# Mutating a minibinder against a Nostocales TPR protein

The target was a TPR repeat-containing protein from Nostocales.

Target sequence: MKLWKLAASILVFSTIIISPKANAQNLLKPQQLAPLQNSVSPNSKDVDTYFTQGFKKVELKDFRGAIADFNKILEIDPNNAYAYVGRGFSRFGLASYQGAKKDFDKALEITPDIAYAHFFRGFTLVMLEDKQGAIADLQKASTLFKEEGEDEFAQKADNAVKQIEAS

Starting binder sequence: MMSLYAFMVYQYRRDRGDVDPEEAELYRRTLKAAPGFGNILFDEMTDFALNGRGEFALDRASARQLAVIESLDDPDLRRRLLAA

This is the structural model for those sequences.
């Protein structure tokens, strides 16, 4: 259905417009200089294809199929933090919260400033009954969203902290 | 869910330098017409995780997004969003 593509495109641009961060990207574009990042024996079209397929399957609640697609990305690029986030979210959708946490842990080890990864790990930790860990992650997500100019998302993270503290 | 997908695809496409300006303009118009549209999935996730609202409701989030699109007062924007 075209509606998932539309919604995805709408949400992608919100992130693009509001988060022109250069912090983790450095002053140069390292993809031309980093052979591991550009190790495209499979080309980047294969990774893009698996991302698109994986997130379409997430929207259809085919979380197992999404995991398989994100695993294909990780076969091509084992240090793709965004594939770990996608797989972690798919595991969250299956109520596999320990596995989701492991994937978010790996994503944040590779790229520590992914605000969405902190946000989703925070909710994963709620489901694992780790209130203190959840608060810490949601506060980190709020800080990162503010730095990216995503004040509405930061407010959502702050509100979630308040709800956890009141429970 | 849509927020996670959008963020992940943005990061991947930024690494390739592949940002679609037409989608960019369409999205900017949508946020102007319906502030808070990008937050629907965050709200559904909060309801699931903190308020015990049954299953994780991605299809409810998608239905809420569609309802906002259908309610837009801008017929050209509504048509373009529904066609994409």
């Amino acid at each position: 259905m075209k509606l998932w593509k539309l919604a995805a495109s709408i949400l992608v641009f919100s992130t693009i417009i509001i988060s022109p961060k250069a912090n983790a990207q450095n002053l140069l574009k390292p993809q031309q200089l980093a052979p591991l990042q550009n190790s495209v024996s499979p080309n980047s079209k294969d990774v893009d294809t698996y991302f698109t397929q994986g997130f379409k399957k997430v929207e259809l609640k085919d979380f197992r199929g999404a995991i398989a697609d994100f695993n294909k990305i990780l076969e091509i690029d084992p240090n793709n933090a965004y594939a770990y986030v996608g797989r972690g979210f798919s595991r969250f959708g299956l109520a596999s919260y320990q596995g989701a946490k492991k994937d978010f842990d790996k994503a944040l080890e590779i790229t520590p400033d992914i605000a969405y990864a902190h946000f989703f790990r925070g909710f994963t930790l709620v489901m694992l009954e780790d209130k203190q860990g959840a608060i810490a992650d949601l506060q980190k997500a709020s800080t990162l969203f503010k730095e990216e100019g995503e004040d509405e998302f930061a407010q959502k993270a702050d509100n979630a902290v308040k709800q956890i503290e009141a429970s | 869910m849509m927020s996670l997908y959008a963020f992940m695809v943005y990061q991947y496409r930024r690494d390739r330098g592949d940002v679609d300006p037409e989608e960019a303009e369409l999205y900017r118009r949508t946020l102007k017409a319906a502030p808070g549209f990008g937050n629907i999935l965050f709200d559904e996730m909060t309801d699931f995780a903190l308020n015990g609202r049954g299953e994780f409701a991605l299809d409810r989030a998608s239905a809420r997004q569609l309802a906002v699109i259908e309610s837009l007062d801008d017929p050209d924007l509504r048509r373009r969003l529904l066609a994409a």

All structures and outcomes here were computed, and none was confirmed by experiment.

## 1. Phe56 to Trp

Phe56 lay in a loop of the starting binder, the first reference, which had no reliable pose to read contacts from. Modeling Trp here appeared to impair binding, so it was dropped. The mutant had no reliable pose either, leaving the loss unexplained.

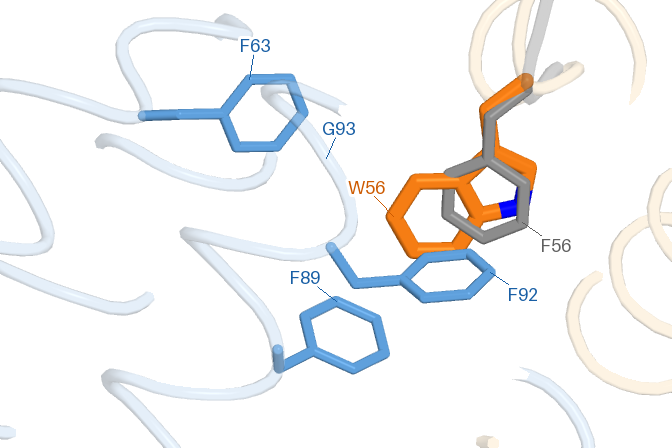
Phe56 to Trp, with the old side chain gray, the new one orange, and target Phe63, Phe89 and Phe92 blue. The close-ups each come from a single predicted structure, whose polar contacts are dashed; the description keeps to bonds found in a majority of the models.

## 2. Gly38 to Ala

Gly38 was another binder loop residue without assignable contacts. The prediction placed Ala about level with the reference. The pose remained uncertain, and Gly stayed.

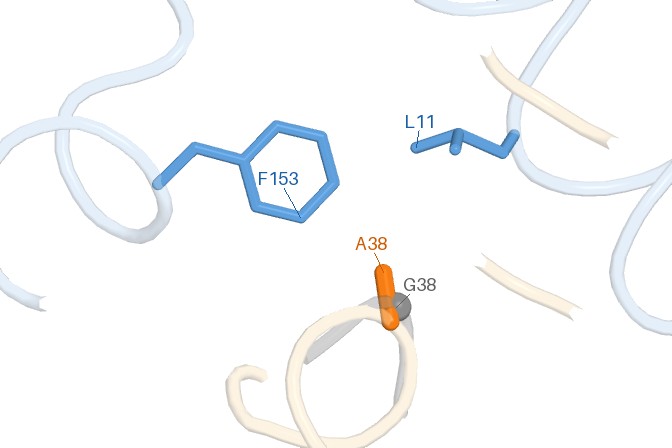
Gly38 to Ala, with target Leu11 and Phe153.

## 3. Tyr5 to Phe

Tyr5, in the binder's first helix, likewise had no defined partners. In predicted binding, the Phe mutant far outperformed the reference and replaced it. A pose emerged, with the ring against the target's Phe55, Val58, Glu59 and Phe89. This largely hydrophobic patch probably could not bury the tyrosine hydroxyl comfortably.

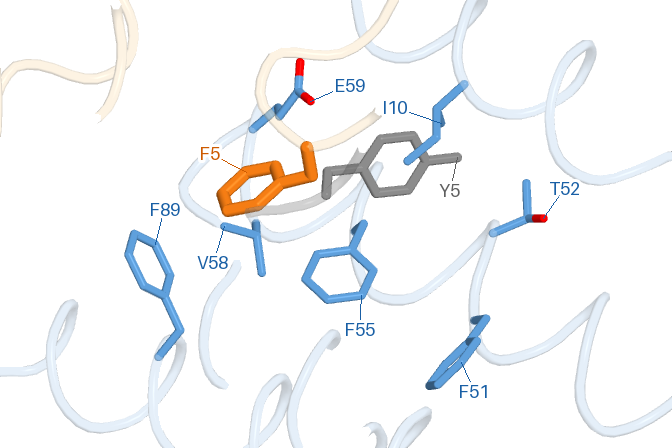
Tyr5 to Phe, with target Phe55, Val58, Glu59 and Phe89.

## 4. Phe5 to Met, Gly17 to Asp, Asn39 to Phe, Leu50 to Asp

Binder Phe5 occupied that patch, while Gly17, in a loop, had no steady partner. Asn39, also in a loop, touched target Phe153 and Lys156, and the third helix's Leu50 lay against a target patch including Phe123, Val126 and Ile164. The mutant lost much of its predicted affinity and was discarded. No dependable pose remained. Losing the ring or burying a charge could have been responsible, but the mutations were not separated.

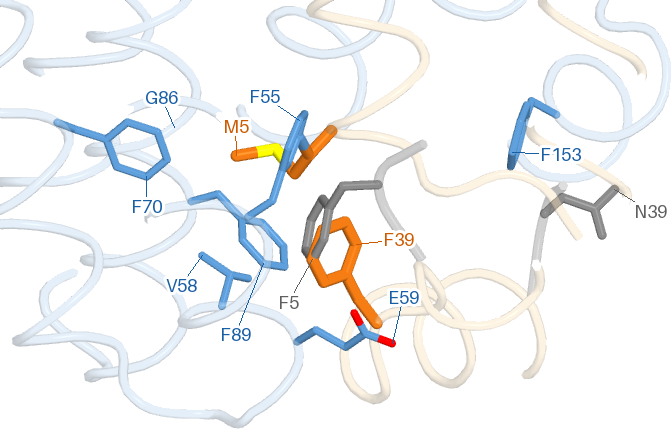
Phe5 to Met and Asn39 to Phe, with target Phe55, Phe89 and Phe153.

## 5. Met1 to Trp, Met8 to Tyr, Leu41 to Met, Glu70 to Ile

Met8, in the first helix, touched target Phe55, Tyr82, Val85 and Tyr116, and Leu41, in the third, touched target Phe120. Binder Met1 and Glu70 had no steady contacts. Relative to the reference, the set sharply lowered predicted affinity and was dropped. The binder could no longer be placed reliably. Tyr8 may have crowded its site, though any of the four could have contributed.

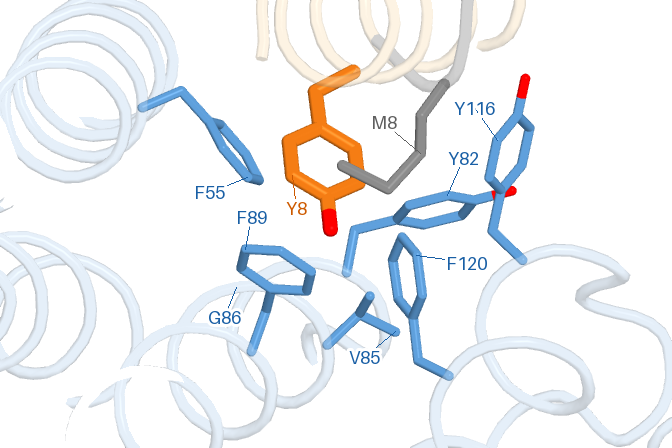
Met8 to Tyr laid onto the earlier pose, with target Phe55, Tyr82, Val85 and Tyr116.

## 6. Met8 to Gly

This time binder Met8, nestled among the same target residues, changed alone. Once Gly was introduced, the modeled interaction weakened greatly, so Met stayed. Gly8 held no steady contact, and in the shifted pose binder Tyr12 lost its hydrogen bond to target Asn80, although binder Asn51 gained one to target Gln163. Glycine likely emptied a hydrophobic site and loosened the helix.

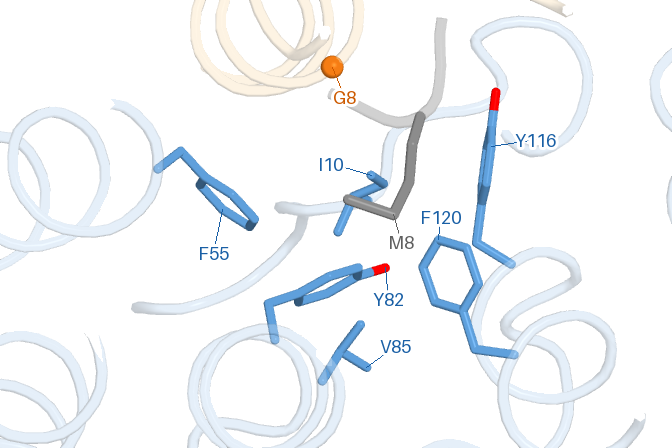
Met8 to Gly, with target Phe55, Tyr82, Val85 and Tyr116.

## 7. Tyr12 to Leu, Arg16 to Leu, Asn39 to Asp, Ala49 to Leu

In the binder's first helix, Tyr12 lay against target Phe51 and Tyr82 and hydrogen-bonded to Asn80, while Arg16 had no steady partner. Binder Asn39 touched target Phe153 and Lys156, and binder Ala49 touched target Phe123. Modeled together, the mutations appeared to impair binding severely, and none was kept. The pose became uncertain, so losing Tyr12's ring and hydrogen bond was only one possible cause.

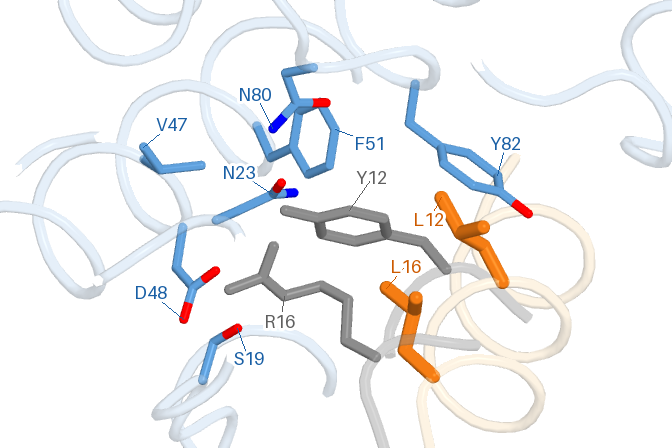
Tyr12 to Leu and Arg16 to Leu laid onto the earlier pose, with target Asp48, Phe51, Asn80 and Tyr82.

## 8. Met2 to Phe

Met2, in the binder's opening loop, only grazed target Phe13. The prediction put Phe about level with the reference, which stood. The ring found no steady partner, and binder Val9 slipped off target Phe55 as the pose moved. Extra bulk apparently offered little here.

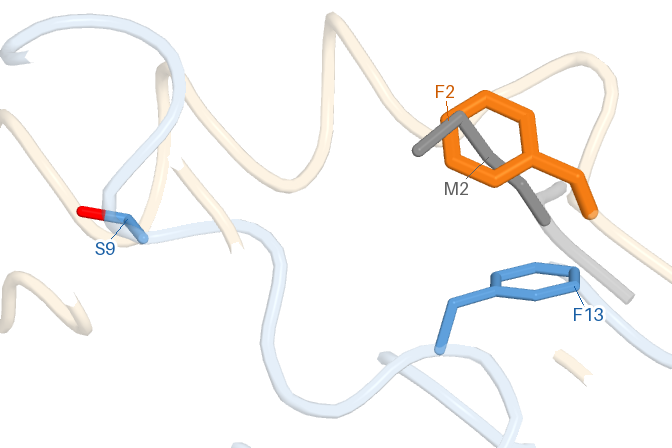
Met2 to Phe, with target Ser9 and Phe13.

## 9. Ser3 to Pro

Ser3, in the same loop, hydrogen-bonded to target Glu59. The Pro mutant's predicted binding fell far short of the reference, and it was dropped. Pro3 made no steady contact, and the hydrogen bonds from binder Leu4's backbone to target Glu59 and from binder Tyr12 to target Asn80 disappeared. New packing on target Glu59 and Tyr116 did not compensate. Proline, with neither hydroxyl nor amide hydrogen, probably dismantled a polar anchor.

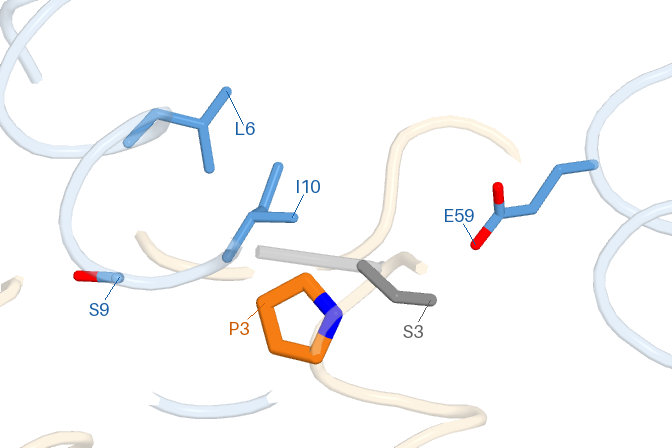
Ser3 to Pro, with target Ser9, Ile10 and Glu59.

## 10. Leu4 to Ile, Phe5 to Tyr, Pro35 to Asp, Asp43 to Ser

Binder Leu4 held target Glu59 through its backbone, beside Phe5 in its hydrophobic patch. The binder's loop residue Pro35 brushed target Glu152, and its third-helix Asp43 formed a salt bridge with target Lys156. The mutant lost predicted affinity heavily and was set aside. It had no trustworthy pose. Restoring Tyr5 may have sufficed, given mutant 3, though removing the salt bridge could also have mattered.

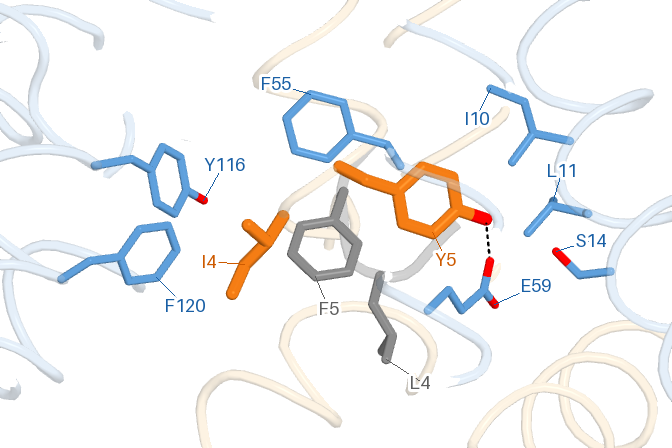
Phe5 to Tyr and Leu4 to Ile, with target Phe55, Glu59 and Tyr116.

## 11. Phe5 to Leu

Binder Phe5, lying against target Phe55, Val58, Glu59 and Phe89, now changed alone. Against the reference, Leu greatly lowered predicted affinity, so Phe stayed. The pose again became unreliable. Since Tyr also fared poorly, as did the set containing Met, the site seemed to need a flat ring without a polar tip.

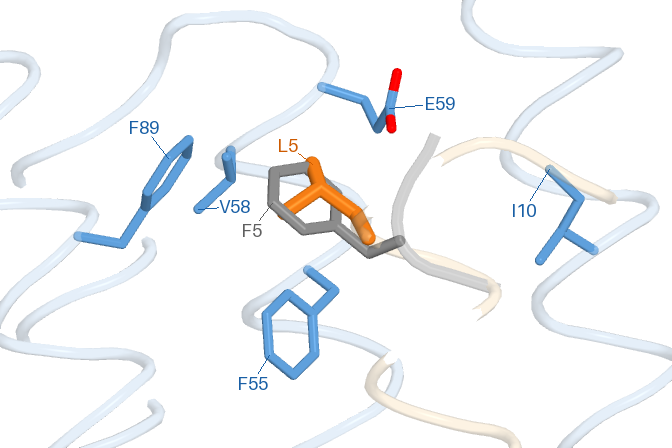
Phe5 to Leu, with target Phe55, Val58, Glu59 and Phe89.

## 12. Phe42 to Tyr

Phe42, in the binder's third helix, sat among target Tyr116, Phe119, Phe145, Phe153 and Lys156. With Tyr introduced, the computed interaction weakened greatly, and Phe was retained. In the shifted pose, the ring left target Phe145 and Lys156 and picked up Phe120. As at position 5, a hydroxyl probably fitted poorly in a nonpolar pocket.

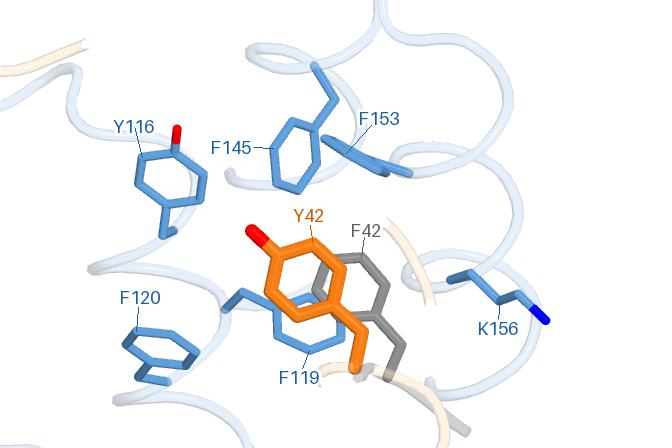
Phe42 to Tyr, with target Tyr116, Phe119, Phe120, Phe145 and Phe153.

## 13. Arg16 to Leu, Asn51 to Asp, Leu66 to Ala, Leu81 to Asp

Binder Asn51, in a loop, just reached target Gln163, while the other three, all helical, had no steady target contact. In the model, the combination appeared to impair binding severely and was discarded. No reliable pose survived, which the old contacts did not explain. Replacing two leucines may have disturbed the binder's own fold.

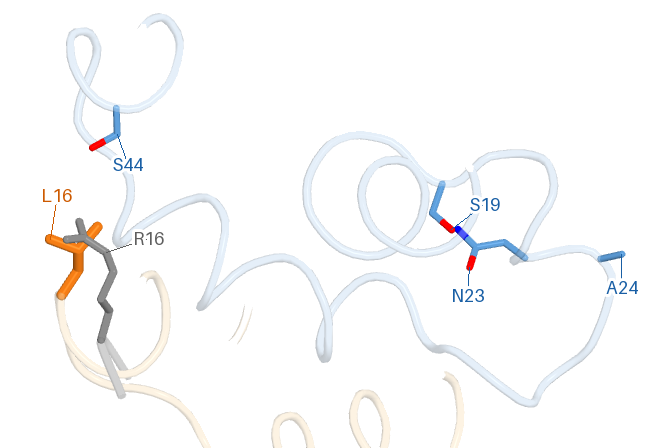
Arg16 to Leu, with target Ser19, Asn23, Ala24 and Ser44.

## 14. Asp59 to Glu

Asp59, in the binder's fourth helix, formed a salt bridge with target Lys61. The prediction ranked Glu roughly level with the reference, so Asp stayed. The bridge survived a shift in pose, suggesting that either side-chain length would serve.

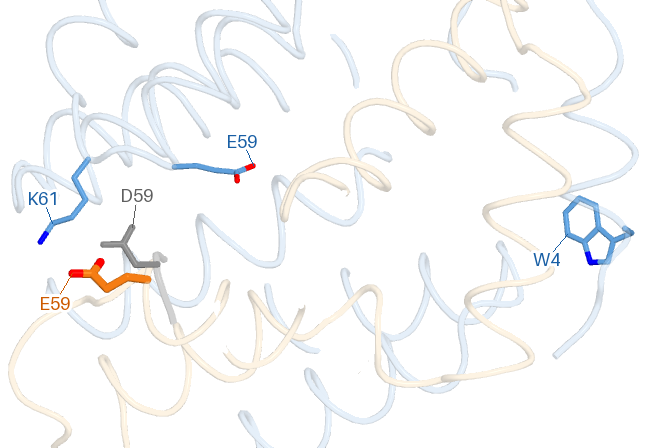
Binder Asp59 to Glu, with target Trp4, Glu59 and Lys61.

## 15. Glu23 to Phe

Glu23, in the binder's second helix, rested against target Phe13. The Phe mutant's predicted binding paralleled the reference, and it was not kept. The ring found no lasting contact, and binder Val9 lost target Phe55 as the pose shifted. The glutamate's contact apparently counted for little.

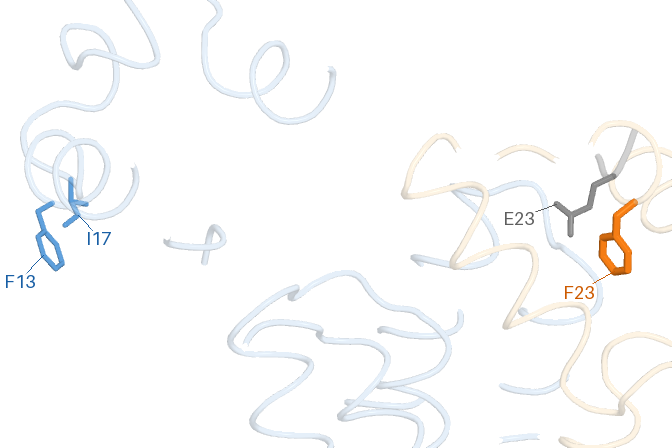
Glu23 to Phe, with target Phe13 and Ile17.

## 16. Arg13 to Lys

Arg13, in the binder's first helix, leaned on target Ile17. After Lys was introduced, the modeled interaction persisted essentially unaltered, and Arg stayed. The pose moved and Lys13 only skimmed target Asp48, so the earlier packing seemed dispensable.

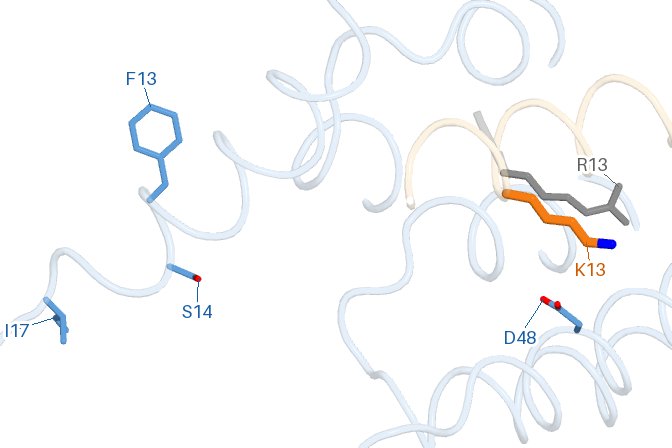
Arg13 to Lys, with target Ile17 and Asp48.

## 17. Asn39 to Ser

Asn39, in the loop before the binder's third helix, touched target Phe153 and Lys156. Ser raised predicted affinity above the reference and was carried forward. It kept both contacts and added packing and a hydrogen bond with target Glu152. As the pose adjusted, binder Gly36's backbone also bonded to Glu152, and binder Phe56 reached target Phe63 and Gly93. The shorter side chain may have let the loop settle closer.

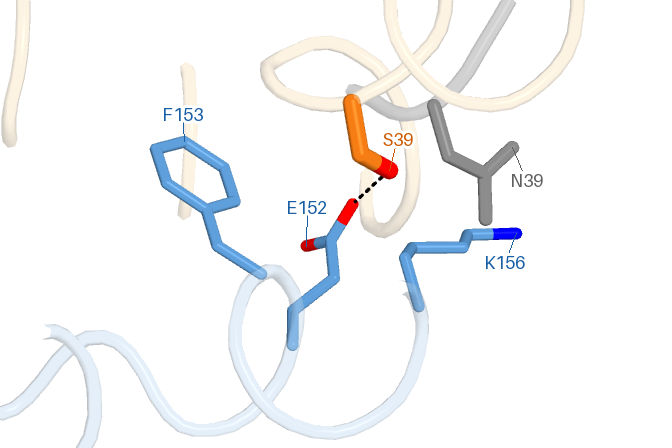
Asn39 to Ser, with target Glu152, Phe153 and Lys156.

## 18. Gln11 to Ala, Asp20 to Pro, Glu23 to Ala, Phe37 to Leu

Gln11, in the binder's first helix, touched target Tyr116 and hydrogen-bonded to Glu148. Binder Asp20 and Glu23 had no steady partners in this reference, and the loop residue Phe37 grazed target Glu152. Modeled together, the mutations appeared to enhance binding, and the mutant became the reference.

Binder Ala11 still touched target Tyr116, while Leu37 had no steady contact. Binder Pro20 met target Thr15 and Ile16, and binder Ala23 met target Phe13, Ser14 and Thr15. The shifted pose also brought binder Met2 onto target Val12 and Phe13 and paired the backbones of binder Ser3 and target Ser9, but broke the hydrogen bonds to target Glu152. Better packing along the target's N-terminal stretch plausibly outweighed the losses, though no single mutation could be credited.

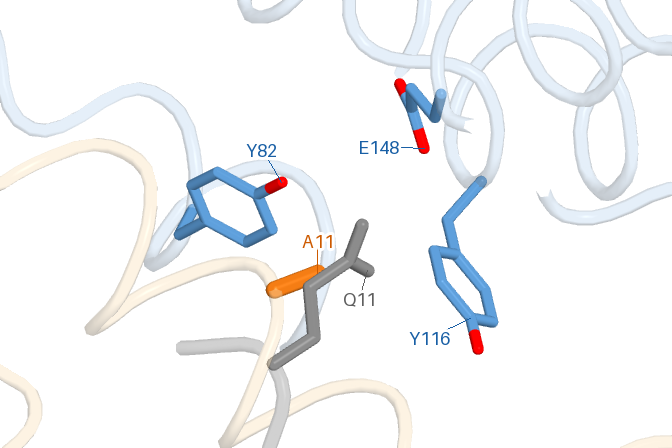
Gln11 to Ala, with target Tyr82, Tyr116 and Glu148.

## The final design and what the target favored

Mutant 18 was the best overall, with a confidently predicted interface that ranked far above the start. It carried Tyr5 to Phe, Gln11 to Ala, Asp20 to Pro, Glu23 to Ala, Phe37 to Leu and Asn39 to Ser.

Final binder sequence: MMSLFAFMVYAYRRDRGDVPPEAAELYRRTLKAAPGLGSILFDEMTDFALNGRGEFALDRASARQLAVIESLDDPDLRRRLLAA

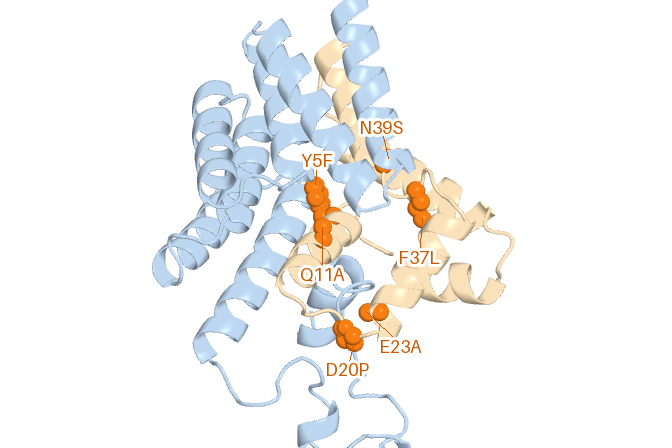
The final complex, with the target pale blue, the binder pale orange, and side chains that differ from the start as orange spheres.

The predictions favored a binder whose first and third helices covered the target's aromatic surface with nonpolar side chains. Single mutations supported Phe at positions 5 and 42 and a substantial hydrophobic residue, here Met, at 8. Binder Leu41, Met45 and Leu50 extended that face across target Phe89, Phe120 and Phe123, but were never tested alone.

Around this core, the models favored Ser3 bonding to target Glu59, a small polar Ser at 39 and, as part of a set, compact Pro20 and Ala23 against the target's N-terminal loop. Binder Tyr12 and Asp43 supplied polar links to target Asn80 and Lys156, while binder positions 2, 13 and 59 tolerated the substitutions tried. The changes to avoid, by these predictions, were a hydroxyl on the ring at 5 or 42, Leu at 5, Gly at 8 and Pro at 3.